The nanobody covers a surface of strands, adjoining loops and a short stretch of helix, where hydrophobic side chains lie among polar and acidic ones. The target is a Gfo/Idh/MocA family oxidoreductase from an unclassified Ruegeria, possibly just one domain of it. Every structure and outcome described here is computed, and none is measured.

Target sequence: MAKFRIVGISFDHMHMGDLLRMVHDHPEAEIAGVFDPDRDKMQTTATTFGIPEDRIFTDFDACMAAGPYDMALLCVASGFVAQMG

Starting nanobody: QVQLQESGGGLVQPGGSLRLSCTASESISNVIIVGWYRQISGKERELVARILRVLNSIDYSDSVKGRFTITRDNTKNTVYLQMNSLKRGDTAVYYCNAFVIRGSKEYDIWGQGTQVTVSS

Backbone model:
């Protein structure tokens, strides 16, 4: 059965790492992509969860084109947004 | 820096319609989240409708579903809120909001607001 594909958008807050750990640890979900315009903000997460280089994006349109995704997690400056596809 | 300007508010009778516009000072094609919030007097700001680019999805609060429609026109850098079947409970200041990523920085941008008053 195909895994639930989740993309993490914006690493401006520490909560993104915690949320992606929950995804990584879930047997029926996967981290299908991560995006931030600042590559360095994603480095620890990418290393920790073994995210492939071709799933680490600094260009938003490229990240969206690499879908499809079932869910997006957004950690924006004003808070957190979770959105189902 | 992106700025948002709302227009289209006003006084309308119950059952009437209004169309709000939110025009961005720069292209909105790169805006990750854009939408409308409202503040009813004496209450906290609440979501009305928003467009999320990630999954091409639109969120509506339950109180406006079926009556309000959000749309986007990238060629005019404008987001619209079509408000139909207006009720006295829809009276509020309506704010446009955009989440934008430019360079390595994130911006949560709000307009100044436009008053909608539903009264007979």
């Amino acid at each position: 059965m195909a895994k639930f594909r989740i993309v993490g958008i914006s690493f401006d807050h520490m909560h993104m790492g915690d949320l992606l750990r929950m995804v990584h640890d879930h047997p029926e979900a996967e981290i299908a992509g991560v995006f931030d315009p600042d590559r360095d903000k994603m480095q620890t997460t990418a290393t920790t969860f073994g995210i492939p280089e071709d799933r680490i994006f600094t260009d938003f349109d490229a990240c969206m084109a690499a879908g499809p995704y079932d869910m997006a997690l957004l950690c924006v400056a004003s808070g957190f947004v979770a959105q189902m596809g | 820096q992106v700025q948002l300007q709302e227009s289209g508010g006003g006084l309308v009778q119950p059952g009437g319609s209004l169309r709000l516009s939110c025009t961005a000072s720069e292209s909105i094609s790169n805006v990750i989240i854009v939408g409308w919030y409202r503040q009813i007097s004496g209450k906290e700001r609440e979501l009305v409708a928003r467009i999320l680019r990630v999954l091409n999805s639109i969120d509506y609060s339950d109180s406006v579903k079926g009556r309000f429609t959000i749309t986007r026109d990238n060629t005019k850098n404008t987001v619209y809120l079509q408000m139909n079947s207006l009720k006295r409970g829809d009276t509020a200041v309506y704010y446009c909001n955009a989440f934008v990523i430019r360079g390595s920085k994130e911006y949560d941008i709000w307009g100044q607001g436009t008053q909608v008053t539903v009264s007979s």

Numbering runs sequentially along each chain, without an antibody scheme. Every substitution is in the nanobody, and each step is compared with the parent, the best design so far. The starting design has no reliably predicted placement on the target.

The first step changes Ser57 to Trp in CDR2, and the modelled interface deteriorates. Neither version docks convincingly, so there are no contacts to explain the result. Ser57 stays.

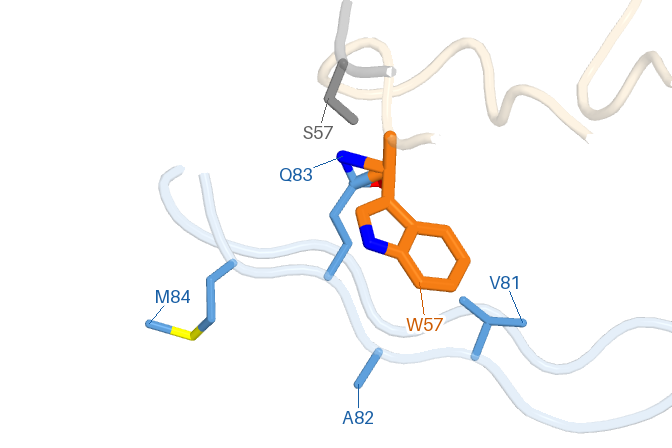
Ser57 to Trp near target Val81, Gln83 and Met84, with the old side chain gray, the new one orange and target residues blue. The close-ups each come from a single predicted structure, whose polar contacts are dashed; the text goes by what most predictions agree on, which may be fewer bonds.

Ile32 to Gly and Ile33 to Phe in CDR1 come together with Gly103 to Ser in CDR3. The modelled interface worsens. The placement is still uncertain, and no single substitution can be blamed.

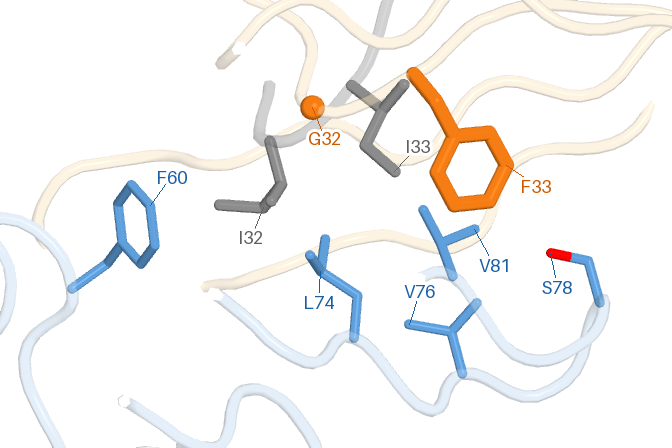
Ile32 to Gly and Ile33 to Phe, with target Phe60, Leu74, Val76 and Val81.

With Arg50 to Leu in CDR2, the modelled interface deteriorates. Exchanging a positive charge for a hydrophobic side chain does not settle the pose, and the starting design remains the parent.

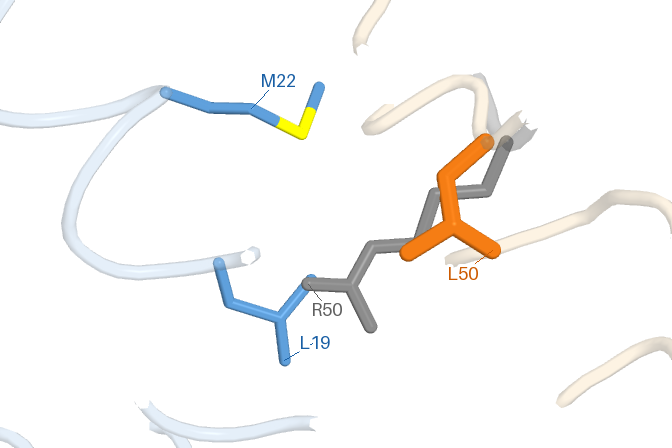
Arg50 to Leu near target Leu19 and Met22, with the old binder laid onto the new pose.

Ile33 to Tyr in CDR1 improves the modelled interface and is carried forward. The nanobody now takes a defined position, with its Ile32 against target Phe60 and its Leu52 against target Leu74 and Gln83. Tyr33 itself only grazes target Ser78, so its benefit may lie in shaping the binding surface more than in direct contact.

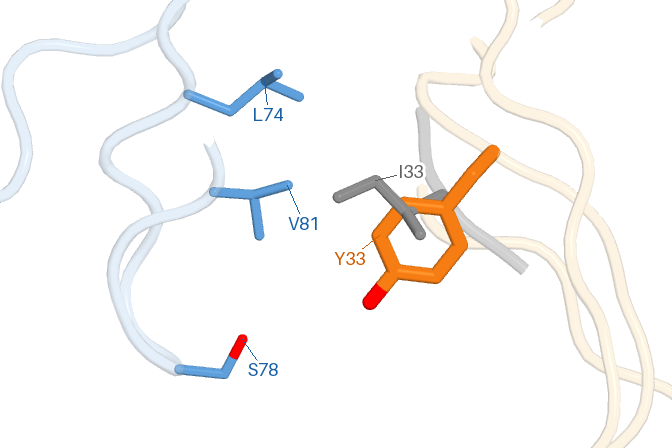
Ile33 to Tyr, with target Leu74, Ser78 and Val81.

The next step combines Ser29 to Ile and Ile32 to Phe in CDR1 with Asp59 to Ser in CDR2, and the modelled interface deteriorates. In the parent, Ser29 brushes target Asp61, Ile32 rests on target Phe60, and Asp59 hydrogen-bonds to target Gln83. The variant has no dependable pose. Crowding at position 32 or loss of the hydrogen bond could be responsible.

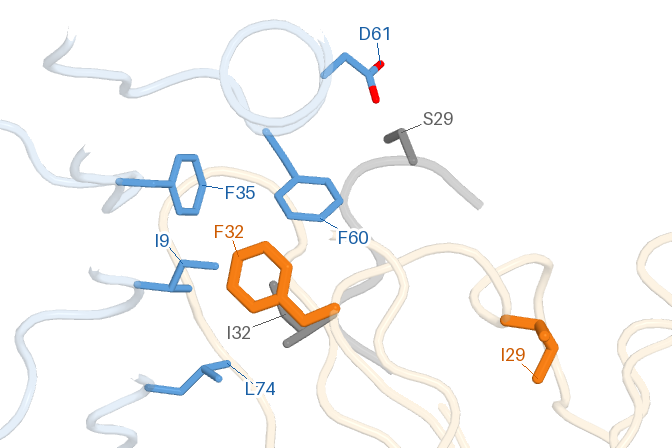
Ser29 to Ile and Ile32 to Phe, with target Ile9, Phe35, Phe60 and Asp61.

When Arg50 to Trp and Leu55 to Tyr in CDR2 join Ser104 to Asn in CDR3, the modelled interface worsens. Arg50 and Ser104 make only glancing contacts in the parent, whereas Leu55 nestles among target Asp70, Met71, Gln83, Met84 and Gly85. A larger ring may not fit there, though any of the three changes could explain why the docking becomes uncertain.

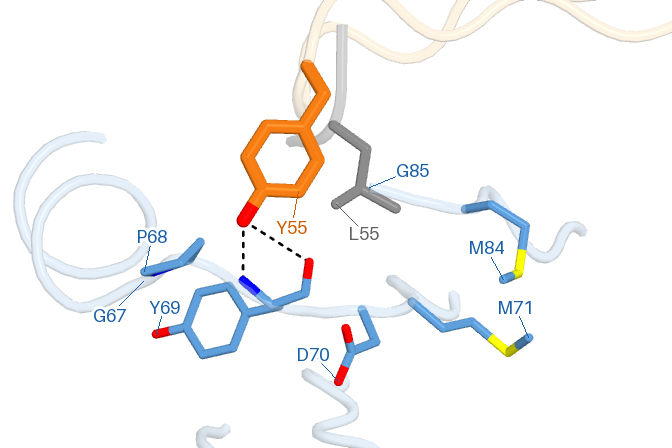
Leu55 to Tyr, with target Tyr69, Asp70, Met71, Met84 and Gly85.

Leu52 to Gly in CDR2 makes the modelled interface deteriorate. Removing the side chain takes away its packing against target Leu74 and Gln83, and the defined pose goes too. The position appears to need bulk, so Leu52 stays.

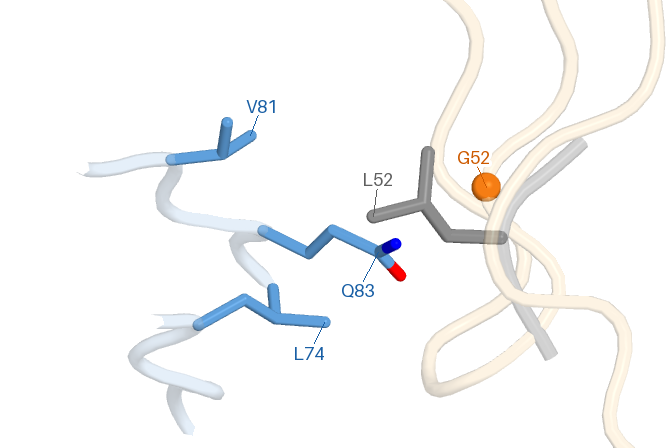
Leu52 to Gly, with target Leu74, Val81 and Gln83.

After Val31 to Asn in CDR1, the modelled interface improves greatly, and this design becomes the parent. Either side chain only skims target Phe60, and the changes occur elsewhere. Ile32 gains packing on target Ile9, Tyr33 on target Leu74, and Arg50 forms a hydrogen bond to target Gln83. Meanwhile, nanobody Asn30 lets go of target Phe60 and Asp61, and nanobody Val54 leaves target Ala72. Asparagine may favor a loop shape that seats its neighbors better.

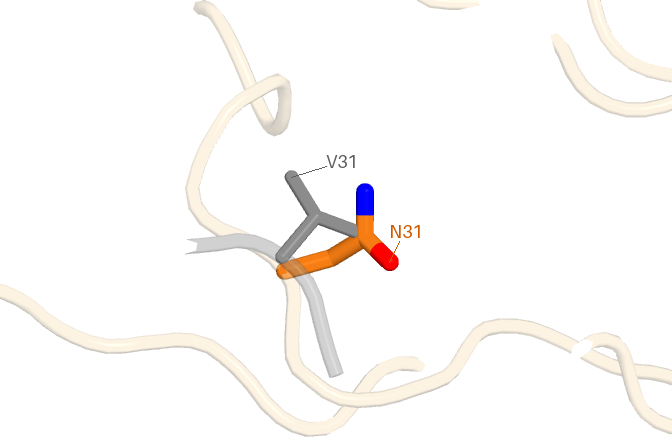
Val31 to Asn, with no target residue close enough to be drawn.

Ile101 to Tyr in CDR3 leaves the modelled interface essentially unchanged. Both side chains lie against target Phe35, Pro37 and Phe60, and nanobody Ser104 gains contact with target Asp38. This hydrophobic patch seems to accept a ring without rewarding it, and Ile101 is retained.

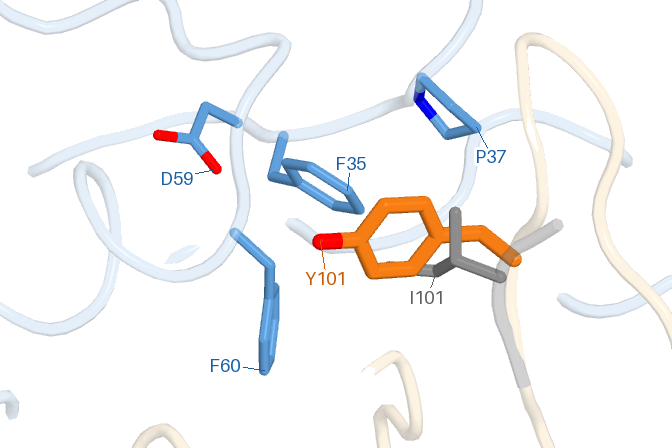
Ile101 to Tyr, with target Phe35, Pro37 and Phe60.

The modelled interface deteriorates sharply with Arg53 to Met in CDR2. Arginine lies along target Phe60 and Met64 while forming a salt bridge with target Asp61. Methionine cannot form that bridge and only brushes the two hydrophobic residues. Several CDR2 contacts with target Gln83 also disappear, despite new ones from nanobody Glu106 to target Val76 and Ala77. The charge probably helps hold the whole loop in place.

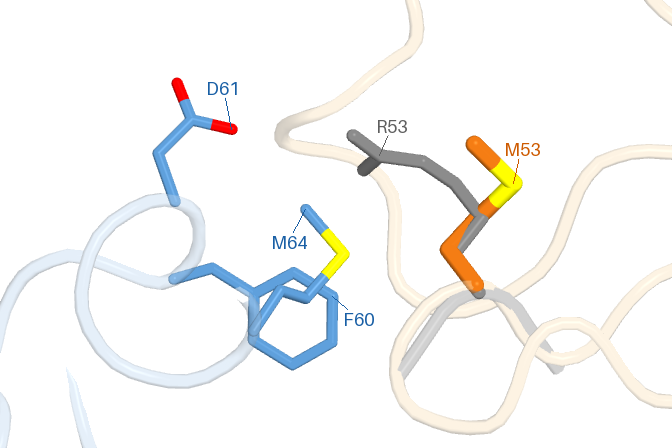
Arg53 to Met, with target Phe60, Asp61 and Met64.

Tyr33 to Phe in CDR1, together with Phe99 to His and Ile101 to Val in CDR3, gives a poorer modelled interface. Position 33 moves from target Leu74 and Val81 to target Val76. His99 keeps target Val76 but loses target Ser10 and Leu74, and the shorter Val101 no longer reaches target Phe60. Thinner hydrophobic coverage is a plausible cause, though the individual effects cannot be separated.

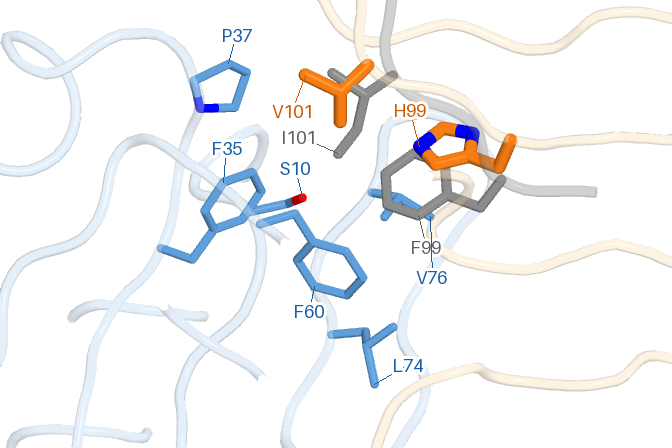
Phe99 to His and Ile101 to Val, with target Ser10, Phe35, Pro37, Phe60, Leu74 and Val76.

Shortening Glu106 to Asp in CDR3 causes a large deterioration of the modelled interface. Glutamate hydrogen-bonds to target Ser10 and packs on target Pro37, although the like charges of target Asp12 and Asp36 are nearby. Aspartate bonds to the backbone of target Ala77 instead and remains near target Asp12, while CDR2 loses hydrogen bonds to target Gln83. The extra methylene of glutamate seems to provide the reach that makes an acid worthwhile here.

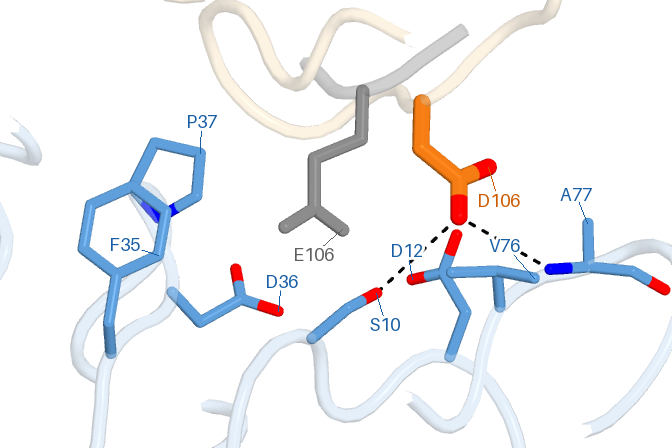
Glu106 to Asp, with target Ser10, Asp12, Asp36, Pro37 and Ala77.

With Arg102 to Ser in CDR3, the modelled interface worsens. Arginine has no consistent target contact and serine only grazes target Pro37, so the effect looks indirect. Nanobody Asn30 gains contacts with target Phe35 and Phe60, but Ile32 leaves target Ile9, Arg53 leaves target Phe60, and Arg50 loses its bond to target Gln83. Arg102 may support the loop's shape or complement the acidic surface from a distance.

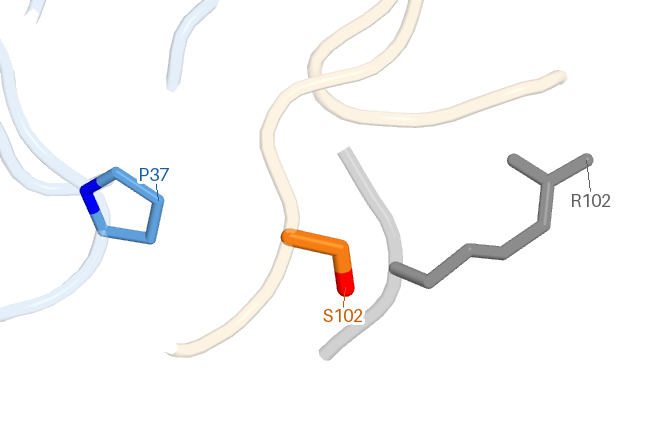
Arg102 to Ser, with target Pro37.

Another step brings Tyr33 to Met in CDR1 with Phe99 to Trp and Asp108 to Thr in CDR3. The modelled interface deteriorates markedly. Trp99 preserves the contacts with target Ser10, Leu74 and Val76, but Met33 loses the packing on target Leu74 and Val81, and Thr108 loses the hydrogen bond to target Ser78. CDR2 also loosens around target Gln83. The losses point toward positions 33 and 108 without clearing the tryptophan.

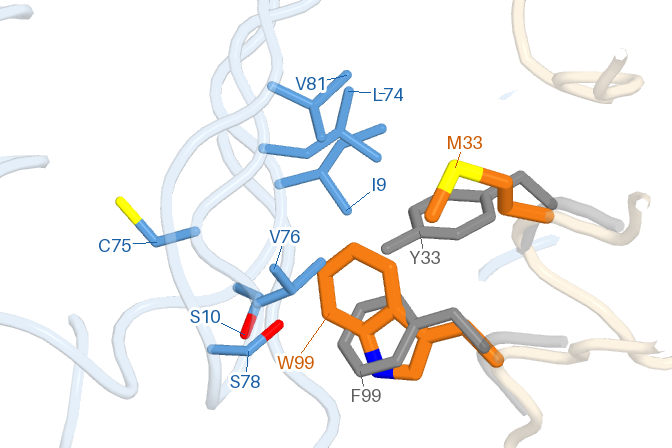
Tyr33 to Met and Phe99 to Trp, with target Ser10, Leu74, Val76, Ser78 and Val81.

Arg53 to Trp and Asp59 to Glu in CDR2, combined with Asp108 to Trp in CDR3, make the modelled interface far worse. No reliable pose remains. The parent uses these positions, respectively, for the salt bridge to target Asp61, packing on target Gln83 and a hydrogen bond to target Ser78. Losing Arg53 is damaging even alone, but its share here is unknown.

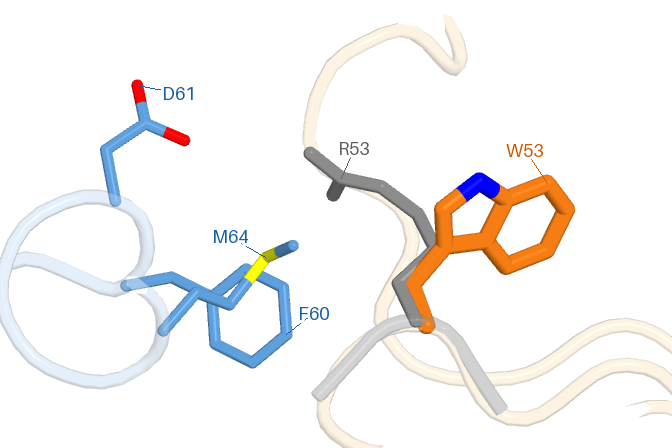
Arg53 to Trp, with target Phe60, Asp61 and Met64.

For Leu52 to Asn in CDR2, the modelled interface deteriorates severely. As with glycine, the packing on target Leu74 and Gln83 gives way to an uncertain placement. Asparagine is nearly as large as leucine, which suggests that this position needs nonpolar surface as well as volume.

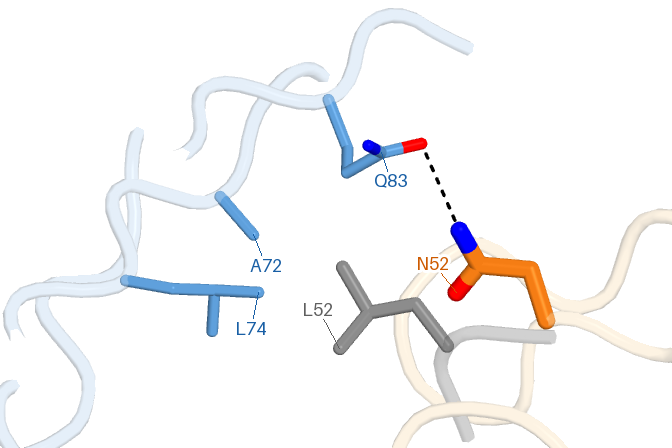
Leu52 to Asn, with target Ala72, Leu74 and Gln83.

Arg50 to Asn and Leu52 to Tyr in CDR2 accompany Ser104 to Thr in CDR3. The modelled interface improves, and all three pass into the parent. Asn50 gives up the hydrogen bond to target Gln83, while Tyr52 keeps contact with that residue and trades target Leu74 for Val81. Thr104 packs on target Asp38, which serine only brushed. Tyr33 shifts from target Leu74 to Val76, and Val54 exchanges target Val7 and Phe60 for Ala72. The ring at position 52 supplies the nonpolar bulk that glycine and asparagine lack, but the gain belongs to the combination.

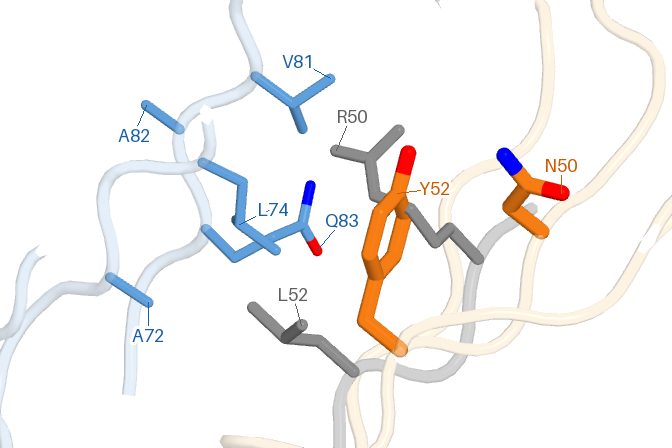
Arg50 to Asn and Leu52 to Tyr, with target Leu74, Val81 and Gln83.

With Arg53 to Tyr in CDR2, the modelled interface deteriorates greatly. Tyrosine loses the salt bridge to target Asp61 and the packing on target Met64, and only skims target Phe60. Nanobody Val54 and Leu55 pick up target Phe60 and Ala72, respectively, but Ile32 leaves target Phe60 and Leu55 leaves target Gln83. Like methionine, an uncharged ring seems unable to replace arginine's pairing of length and charge.

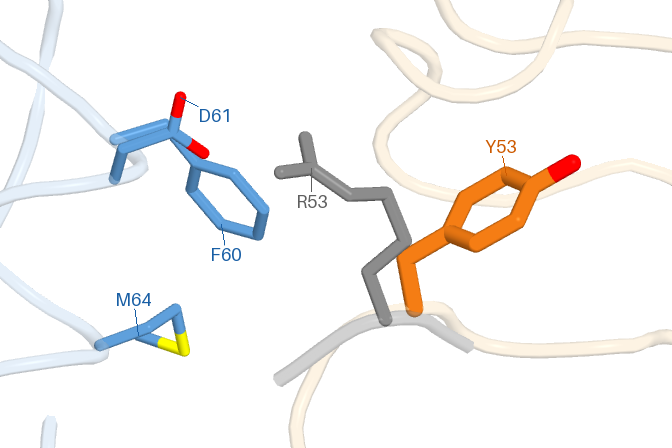
Arg53 to Tyr, with target Phe60, Asp61 and Met64.

The best design overall carries Val31 to Asn, Ile33 to Tyr, Arg50 to Asn, Leu52 to Tyr and Ser104 to Thr. Its modelled interface is confidently placed and greatly improved over the start.

Final nanobody: QVQLQESGGGLVQPGGSLRLSCTASESISNNIYVGWYRQISGKERELVANIYRVLNSIDYSDSVKGRFTITRDNTKNTVYLQMNSLKRGDTAVYYCNAFVIRGTKEYDIWGQGTQVTVSS

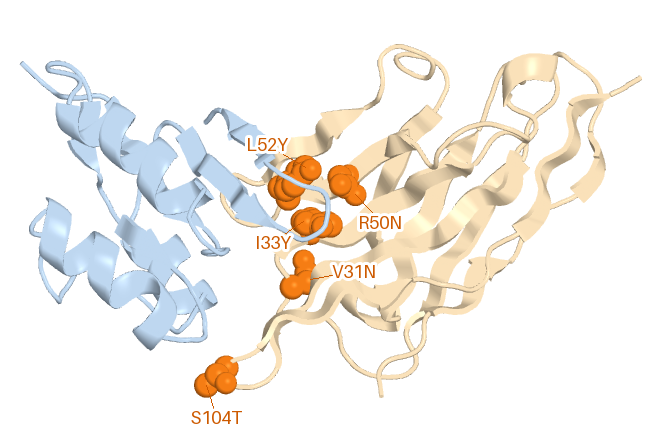
The whole final complex, with the target pale blue, the nanobody pale orange and side chains that differ from the start as orange spheres.

Against this target, the predictions favor broad hydrophobic coverage held by a few well-placed polar groups. The clearest preferences are Arg53, spanning target Phe60 and Met64 while pairing with Asp61, and Glu106, long enough to reach target Ser10. Position 52 suits leucine or, in the combination tested, tyrosine beside target Val81 and Gln83. Tyr33 and Phe99 cover target Val76, and isoleucine or tyrosine at position 101 covers target Phe35, Pro37 and Phe60.

The rest of the predicted interface is less directly tested. Ile32 and Val54 meet target Ile9, Leu55 lies among target Tyr69, Met71 and Met84, Ser57 hydrogen-bonds to target Gln83, and Thr104 and Asp108 rest on target Asp38 and Ala77, respectively. Asn31 and Arg102 are favored despite making little contact. The models argue against an uncharged residue at position 53, a shorter acid at 106, and glycine or a small polar side chain at 52.